# Side-chain preferences of a minibinder against an archaeal radical SAM protein

The binder covers a surface of short helical stretches and loops, where aromatic rings and prolines lie beside charged side chains. This surface belongs to a radical SAM protein from a Euryarchaeota archaeon, and the sequence shown may be one domain of it. The 80-residue minibinder meets it mainly through helices 3 and 4.

Target sequence: MKVVILDGYVDEPSNFGVPPYISPYPRYVAGAVRDAGHEWEYVTIDRVRAGHPVAGDLLVLISGPIVPGKYLRSLPISEKEIVHHASAFTGPRVFGGPLARFRYYDDSLIQPFDWVALRDLDAAVYDHLMTGEWTHRDKTMEEWDRWALLGADVVRDRTRFLPDAAD

Starting binder: GKSLDVDYAAVENMNPEEVAKLLQEKLDFFVEHVKKNGFDREFAQKFFYILDRVLHMLPHDPEKRQIVWDYMDKFLELIH

Structure prediction before any mutation:
């Protein structure tokens, strides 16, 4: 199974030469997918806007707060884009990140999703891949350490796609 | 605390009572802000993002993480 991890950004992408807080969501989801014995593809919303397909067997869509005027080069995924990409995807779809837990949005935002992760997104994805069921749970300390290690490659890829004045 | 600013690097070294005090101070600031200025969704989202970020500074501390989850639930109840 191939899990597409669509990073809609949880925080402002780093400024040139000064890295900001790097959200843990893509790393831990990728780690959980690998621990479940499956493959992942990491895609940013900027890559999708540039024409990169959102293709896989399971969609994990990550979105955080929308903070107007704070983003220098990259806008976080909009609620309209969330609905669009989730509705166009064939297969199971889970919505995660701070926006998903915040839940102060129109119910139409979540209509295309099979699950909205209100606890740890990585744990919900892992449980679904292992059992077919969705859960609301914290990951254990052992899962925390294991998924941080197994998902480390996604941190390297995210750094390549974050702030590049030339690219 | 008289702002939403958080020293995220310091959170790892806080004991559970200090985490609870920090989060209560930030919640009290949010409530006072709403009383003076009215509810604003973007400000509320920013506050919730701060809670999410605090949560991720506590990877190996289930007691402190539960305190953060409890404050997230309290906040969501307050604004809904």
């Amino acid at each position: 199974m191939k899990v597409v991890i669509l990073d809609g950004y949880v925080d402002e992408p780093s400024n040139f030469g000064v890295p900001p807080y790097i959200s843990p969501y893509p790393r831990y989801v990728a780690g959980a997918v690998r621990d479940a014995g499956h493959e992942w593809e990491y895609v940013t919303i900027d890559r999708v806007r540039a024409g990169h397909p959102v293709a896989g067997d399971l969609l994990v869509l990550i979105s955080g707060p929308i903070v107007p005027g704070k983003y220098l080069r990259s806008l976080p995924i909009s609620e309209k884009e969330i609905v669009h990409h989730a509705s166009a995807f064939t297969g199971p779809r889970v919505f995660g990140g701070p926006l998903a837990r915040f839940r102060y949005y129109d119910d139409s935002l979540i209509q295309p999703f099979d699950w909205v992760a209100l606890r740890d997104l990585d744990a919900a994805v892992y449980d679904h891949l292992m059992t077919g069921e969705w859960t609301h749970r914290d990951k254990t300390m052992e899962e925390w350490d294991r998924w941080a290690l197994l998902g480390a490659d996604v941190v390297r890829d995210r750094t390549r796609f974050l702030p590049d004045a030339a690219d | 605390g008289k702002s939403l600013d958080v020293d995220y690097a310091a959170v790892e070294n806080m004991n559970p009572e200090e985490v609870a005090k920090l989060l209560q101070e930030k919640l009290d600031f949010f409530v006072e802000h709403v009383k003076k200025n009215g509810f604003d969704r973007e400000f509320a989202q920013k506050f919730f993002y701060i809670l999410d970020r605090v949560l991720h500074m506590l990877p190996h501390d289930p007691e402190k993480r539960q305190i953060v989850w409890d404050y997230m639930d309290k906040f969501l109840e307050l604004i809904h």

All structures and binding changes described here come from a computational model's assessment of predicted interfaces, and none is measured. Each candidate is made from the running best and compared with it.

## The start of helix 4 and the preceding loop

The first candidate carries D61N/W69S. Binder Asp61 has no stable contact with the target, while binder Trp69 lies against target Arg101, Arg119 and Asp138 and hydrogen-bonds to the last. The pair is predicted to improve binding and becomes the running best. Asn61 only grazes target Met141, and Ser69 hydrogen-bonds to target Arg101. That arginine gains a contact with binder Met72 and switches its salt bridge from binder Asp52 to Asp73. Binder Pro62 reaches target Met141, while binder Phe75 leaves target Phe102. Removing the bulky ring may let Arg101 settle against helix 4, but neither mutation is tested alone.

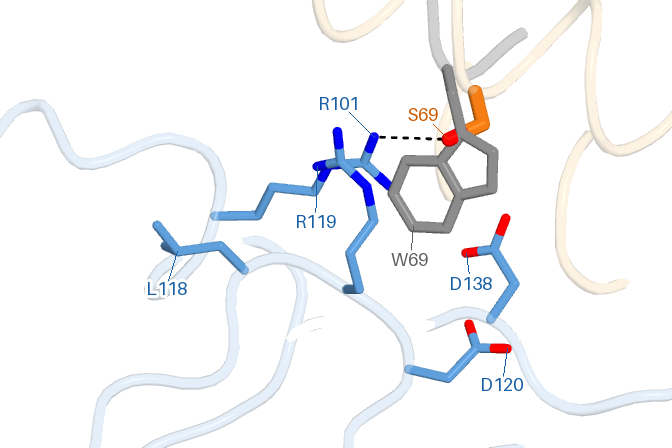
W69S near target Arg101, Arg119 and Asp138, with the old side chain gray, the new one orange and target residues blue. In every panel, a dashed line is a polar contact in that particular model; only those that persist from model to model count as bonds in the text.

P62E replaces the binder proline that now rests against target Met141. Predicted binding is essentially unchanged, and the running best stays. Glu62 keeps the contact, which suggests that it does not depend on the proline ring.

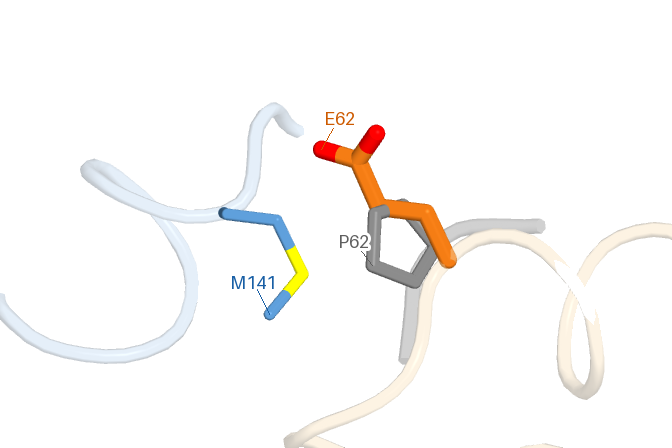
P62E beside target Met141.

## Helices 3 and 4 along the aromatic surface

Binder Phe48 sits against target Pro98, Arg101 and Phe102, and F48K exchanges it for a lysine. Predicted binding is far weaker, and the model cannot place the binder reliably. A positive charge is probably ill suited to a largely nonpolar pocket bordered by an arginine.

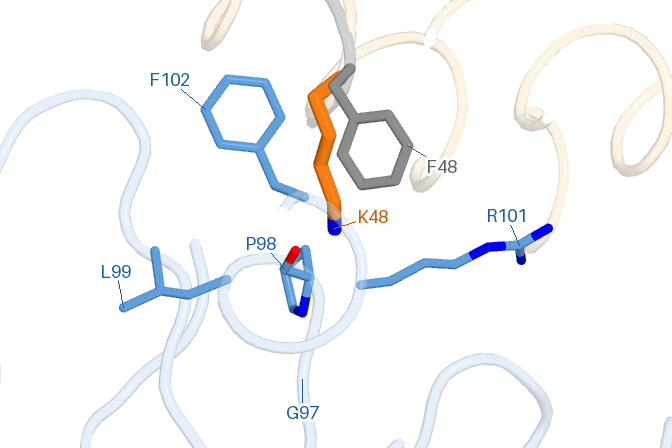
F48K laid onto the earlier design's pose, with target Pro98, Arg101 and Phe102.

M72R/I79E changes binder Met72, which touches target Arg101, and binder Ile79, which touches target Phe102 and Tyr104. The combination is predicted to impair binding severely, leaving no dependable arrangement of the complex. Arg72 might repel Arg101, and Glu79 would bring a charge against aromatic rings. Either or both could be responsible.

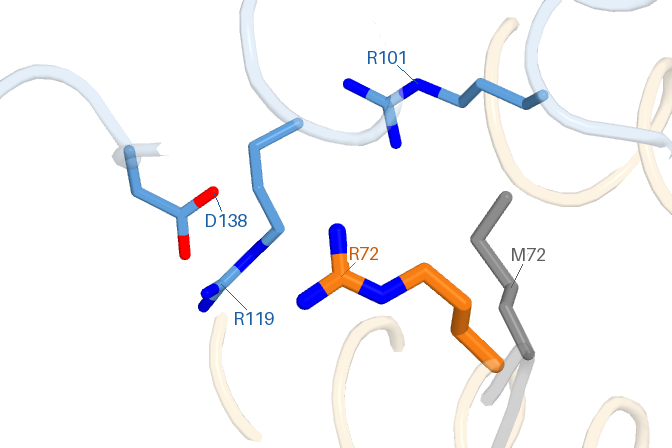
M72R near target Arg101, Arg119 and Asp138.

Binder Asp52 hydrogen-bonds to target Tyr25 and lies against both that residue and Pro98. Its mutation D52Q is predicted to diminish binding. Gln52 preserves these interactions, and binder Met57 even gains a contact with target Tyr21, so the contacts do not explain the loss. The short, negative aspartate may better suit the surroundings of target Arg101, even without a salt bridge.

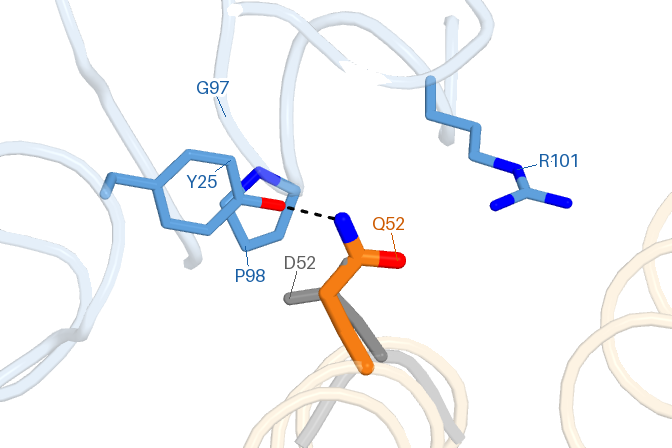
D52Q among target Tyr25, Pro98 and Arg101.

F39L shrinks a binder loop residue that leans on target Tyr104. The model predicts about the same binding, and the mutation is not kept. Leu39 only brushes the tyrosine, so this ring-to-ring contact appears to contribute little.

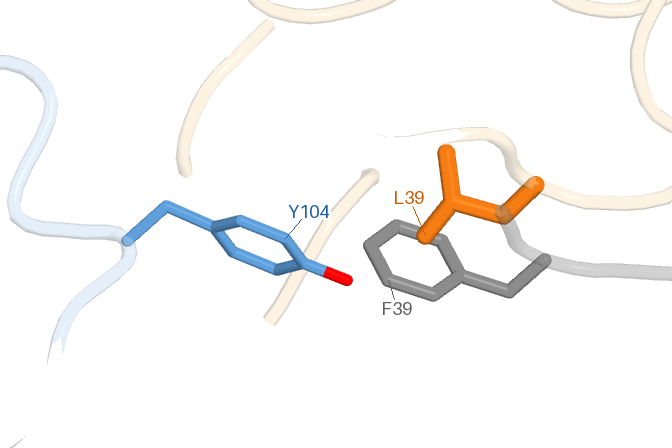
F39L beside target Tyr104.

D52I puts a branched hydrocarbon in place of the binder aspartate that contacts target Tyr25 and Pro98. This candidate has much weaker predicted binding. Ile52 still touches Pro98 but loses Tyr25 altogether. Since glutamine keeps the hydrogen bond and costs less, that bond probably matters.

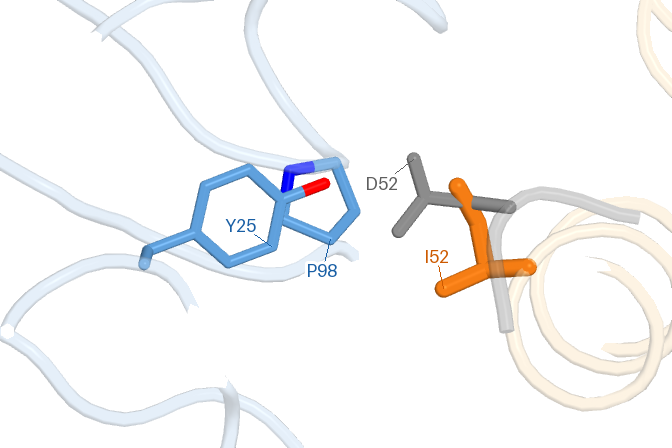
D52I with target Tyr25 and Pro98.

In F48E/N61W, the binder gives up the phenylalanine against target Pro98, Arg101 and Phe102, along with the asparagine that skims target Met141. Together the mutations are predicted to diminish binding sharply, and the binder's position becomes uncertain. Burying a charge at position 48 is a plausible cause, as with lysine, although the tryptophan may contribute.

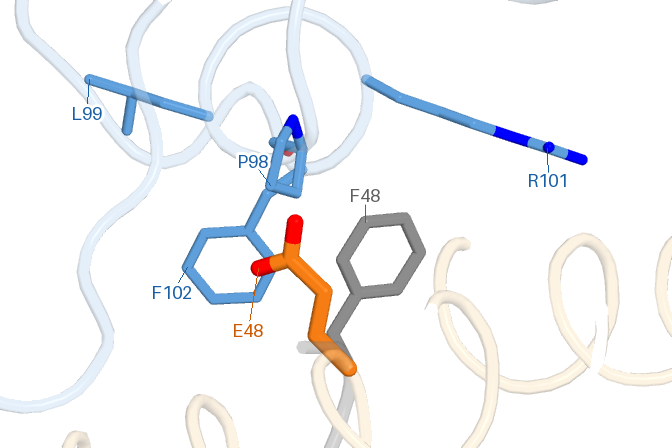
F48E laid onto the earlier design's pose, with target Pro98, Arg101 and Phe102.

F39R/F48Y alters binder Phe39, next to target Tyr104, and adds a hydroxyl to binder Phe48, next to target Pro98, Arg101 and Phe102. Predicted binding is far weaker. Arg39 hardly reaches Tyr104, and Tyr48 keeps the phenylalanine's partners, so the contacts give little reason for so large a drop. The pocket may lack room or a partner for the hydroxyl, but an effect of the arginine cannot be excluded.

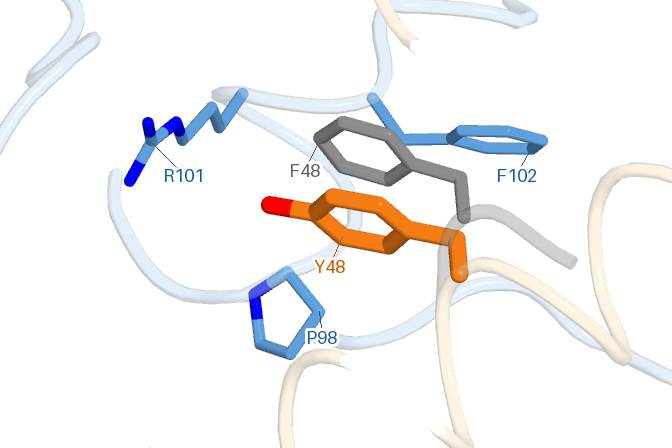
F48Y against target Pro98, Arg101 and Phe102.

On helix 4, binder Leu76 touches target Arg101 and Phe102. Replacing it with lysine, L76K, is predicted to impair binding. Lys76 stays against Phe102 and hydrogen-bonds to the Arg101 backbone. However, Arg101 loses a hydrogen bond to binder Ser69 and its salt bridge to binder Asp73, and binder Ala44 leaves Phe102. The added positive charge may unsettle the arginine.

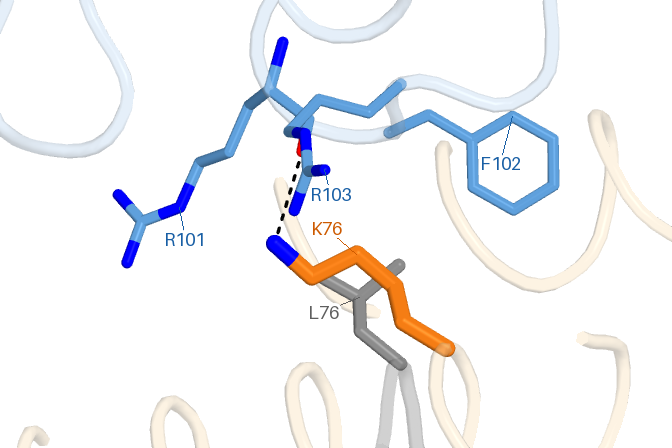
L76K near target Arg101, Phe102 and Arg103.

L76F offers an aromatic ring in place of the same leucine beside target Arg101 and Phe102. Here too, predicted binding is weaker. Phe76 contacts target Arg103 instead of the leucine's partners, while binder Phe75 regains Phe102. The site seems to select for shape as well as nonpolar character.

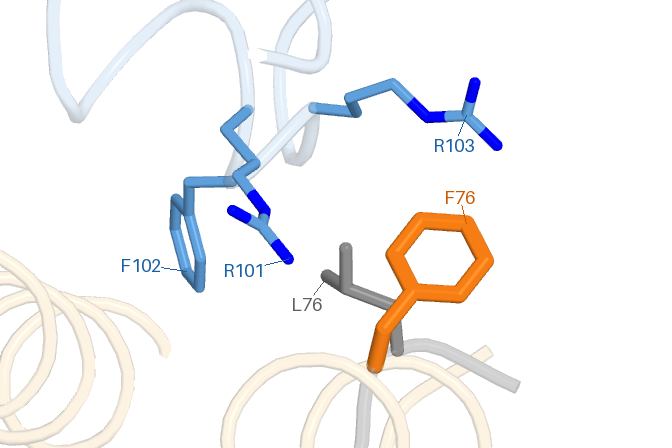
L76F near target Arg101, Phe102 and Arg103.

D52L substitutes leucine for the binder aspartate that lies by target Pro98 and hydrogen-bonds to target Tyr25. It is predicted to impair binding greatly, and no trustworthy model of the complex emerges. Leucine resembles aspartate in outline but cannot bond to the tyrosine hydroxyl, which supports a need for polarity here.

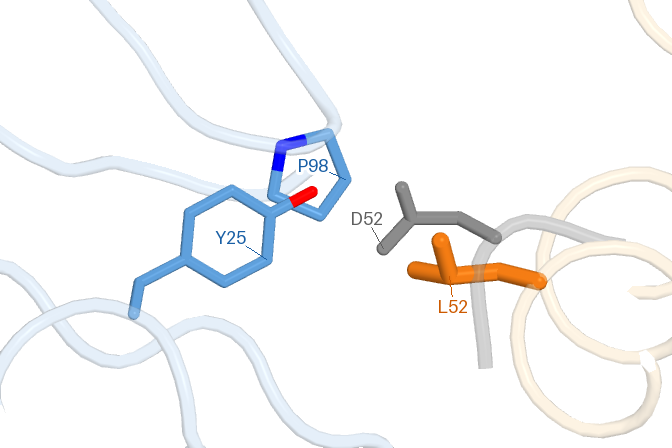
D52L with target Tyr25 and Pro98.

## The edge at target Asp120 and Trp144

F39M/R65F changes the binder phenylalanine beside target Tyr104 and binder Arg65, which forms a salt bridge with target Asp120, touches Trp144 and sits near the like-charged Lys139. The result is much weaker predicted binding. Met39 makes only slight contact with Tyr104. Phe65 keeps Trp144 but cannot pair with Asp120, and binder Tyr49 gains a contact with target Glu12. Leaving Asp120 without a polar partner is a likely cost, though the two mutations are not separated.

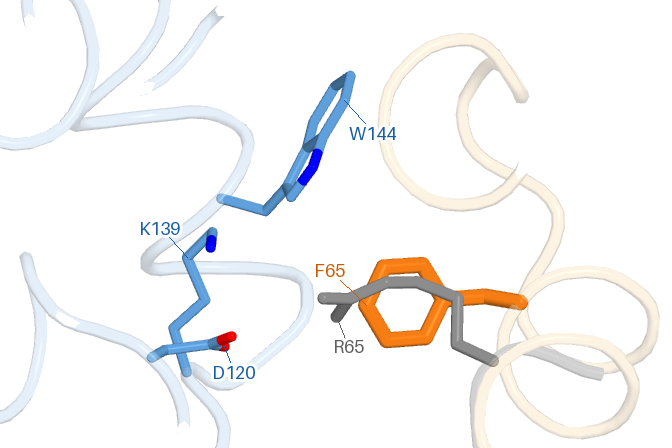
R65F among target Asp120, Lys139 and Trp144.

Binder Leu55 makes only glancing contact with target Arg101, and L55Y gives it a longer, aromatic side chain. This is predicted to boost binding, and the candidate becomes the running best. Tyr55 lies against target Asp120 and Trp144 and hydrogen-bonds to the aspartate, which loses its salt bridge with binder Arg65 in this model. Binder His80 also gains a contact with target Arg103. Tyrosine probably fits because it offers a ring to the tryptophan and a hydroxyl to the carboxylate.

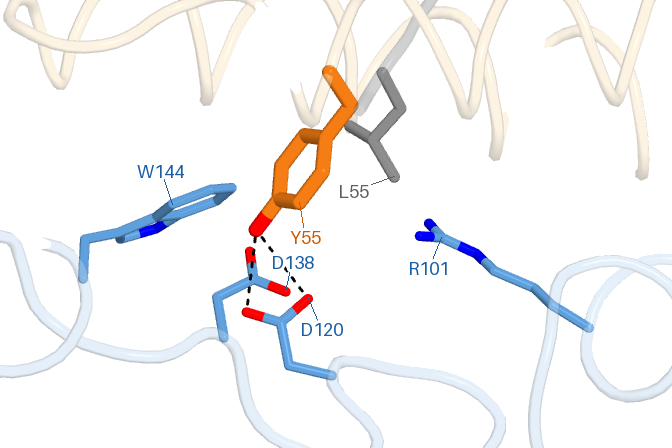
L55Y with target Arg101, Asp120, Asp138 and Trp144.

## Target Phe102 and the neighboring loops

F48I replaces the binder ring that contacts target Pro98, Arg101 and Phe102 with a smaller, branched side chain. Predicted binding is stronger, and this mutation joins the running best. Ile48 keeps Pro98 and Phe102, leaves Arg101 and reaches target Pro65 and Tyr104. Binder Glu42, Gln45 and Tyr49 gain contacts with target Pro68, Tyr104 and Asp11, respectively. Binder Phe39 leaves Tyr104, and binder Ala44 and Gln45 leave Phe102. A compact nonpolar residue may let helix 3 seat more closely against the target loops.

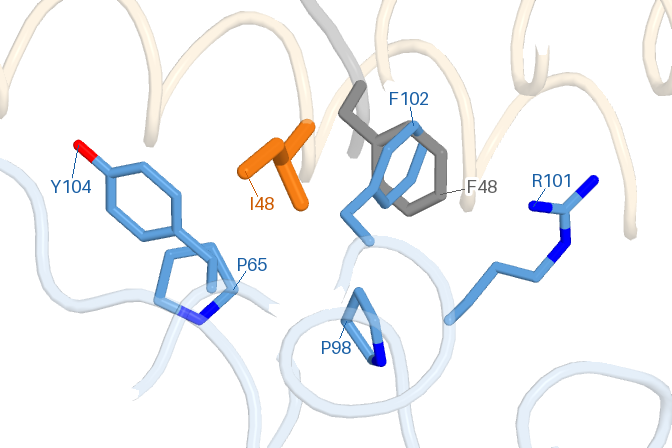
F48I among target Pro65, Pro98, Arg101, Phe102 and Tyr104.

Binder Leu76 now touches target Phe102 and Arg103, and L76P turns it into proline. The mutation is predicted to diminish binding. Pro76 retains only Phe102, and binder His80 loses its hydrogen bond to the Phe102 backbone and its contact with Arg103. Gains elsewhere, including a salt bridge from binder Arg41 to target Glu79, do not compensate. Proline probably distorts the end of helix 4 and fills the site less well.

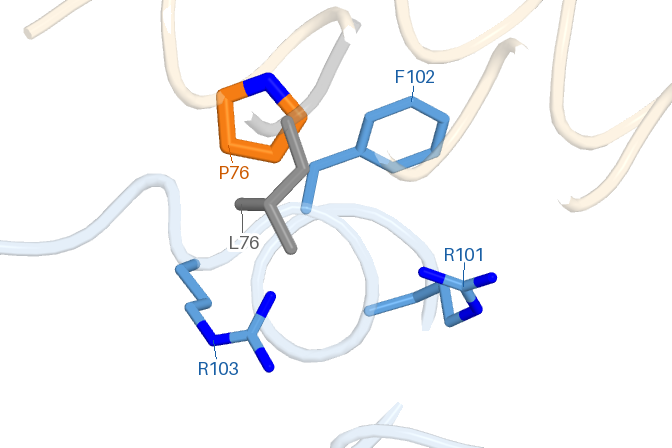
L76P near target Arg101, Phe102 and Arg103.

K46E reverses the charge of a binder lysine that lightly touches target Glu12 and Val67. Predicted binding holds roughly level, so the running best stands. Glu46 has no persistent target contact, while binder Gln45 gains a hydrogen bond to the backbone of target Ile66. Position 46 seems too peripheral for its charge to matter much.

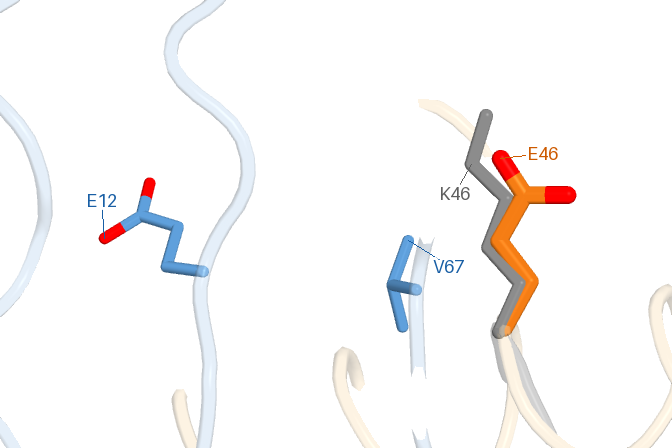
K46E near target Glu12 and Val67.

## The complete interface

The best design overall carries F48I/L55Y/D61N/W69S. Its predicted binding is far stronger than that of the starting binder, and its interface is modelled with confidence.

Final binder: GKSLDVDYAAVENMNPEEVAKLLQEKLDFFVEHVKKNGFDREFAQKFIYILDRVYHMLPHNPEKRQIVSDYMDKFLELIH

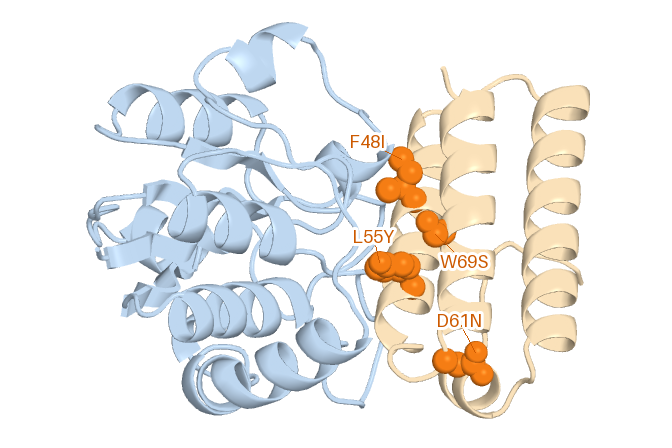
The final complex, with the target pale blue, the binder pale orange and side chains that differ from the start shown as orange spheres.

The predictions favor nonpolar residues of the right shape around target Pro98, Phe102 and Tyr104. Isoleucine does best of those tried at binder position 48, and leucine at 76, with binder Leu51, Met72, Phe75 and Ile79 completing the patch.

Around that patch, they favor matched polar groups. Binder Asp52 hydrogen-bonds to target Tyr25. Binder Tyr55 and Arg65, whose salt bridge is present in the final model, both engage target Asp120 and Trp144. Binder Ser69, introduced together with Asn61, ends up hydrogen-bonded to target Arg119, while binder Asp73 pairs with target Arg101 and Arg119. Binder positions 39, 46 and 62 tolerate the single mutations tried.

The predictions argue against lysine at binder position 48, glutamine or especially nonpolar residues at 52, and lysine, phenylalanine or proline at 76. Glutamate or tyrosine at 48, phenylalanine at 65 and charges at 72 and 79 also warrant caution, although each is seen only in a double mutant.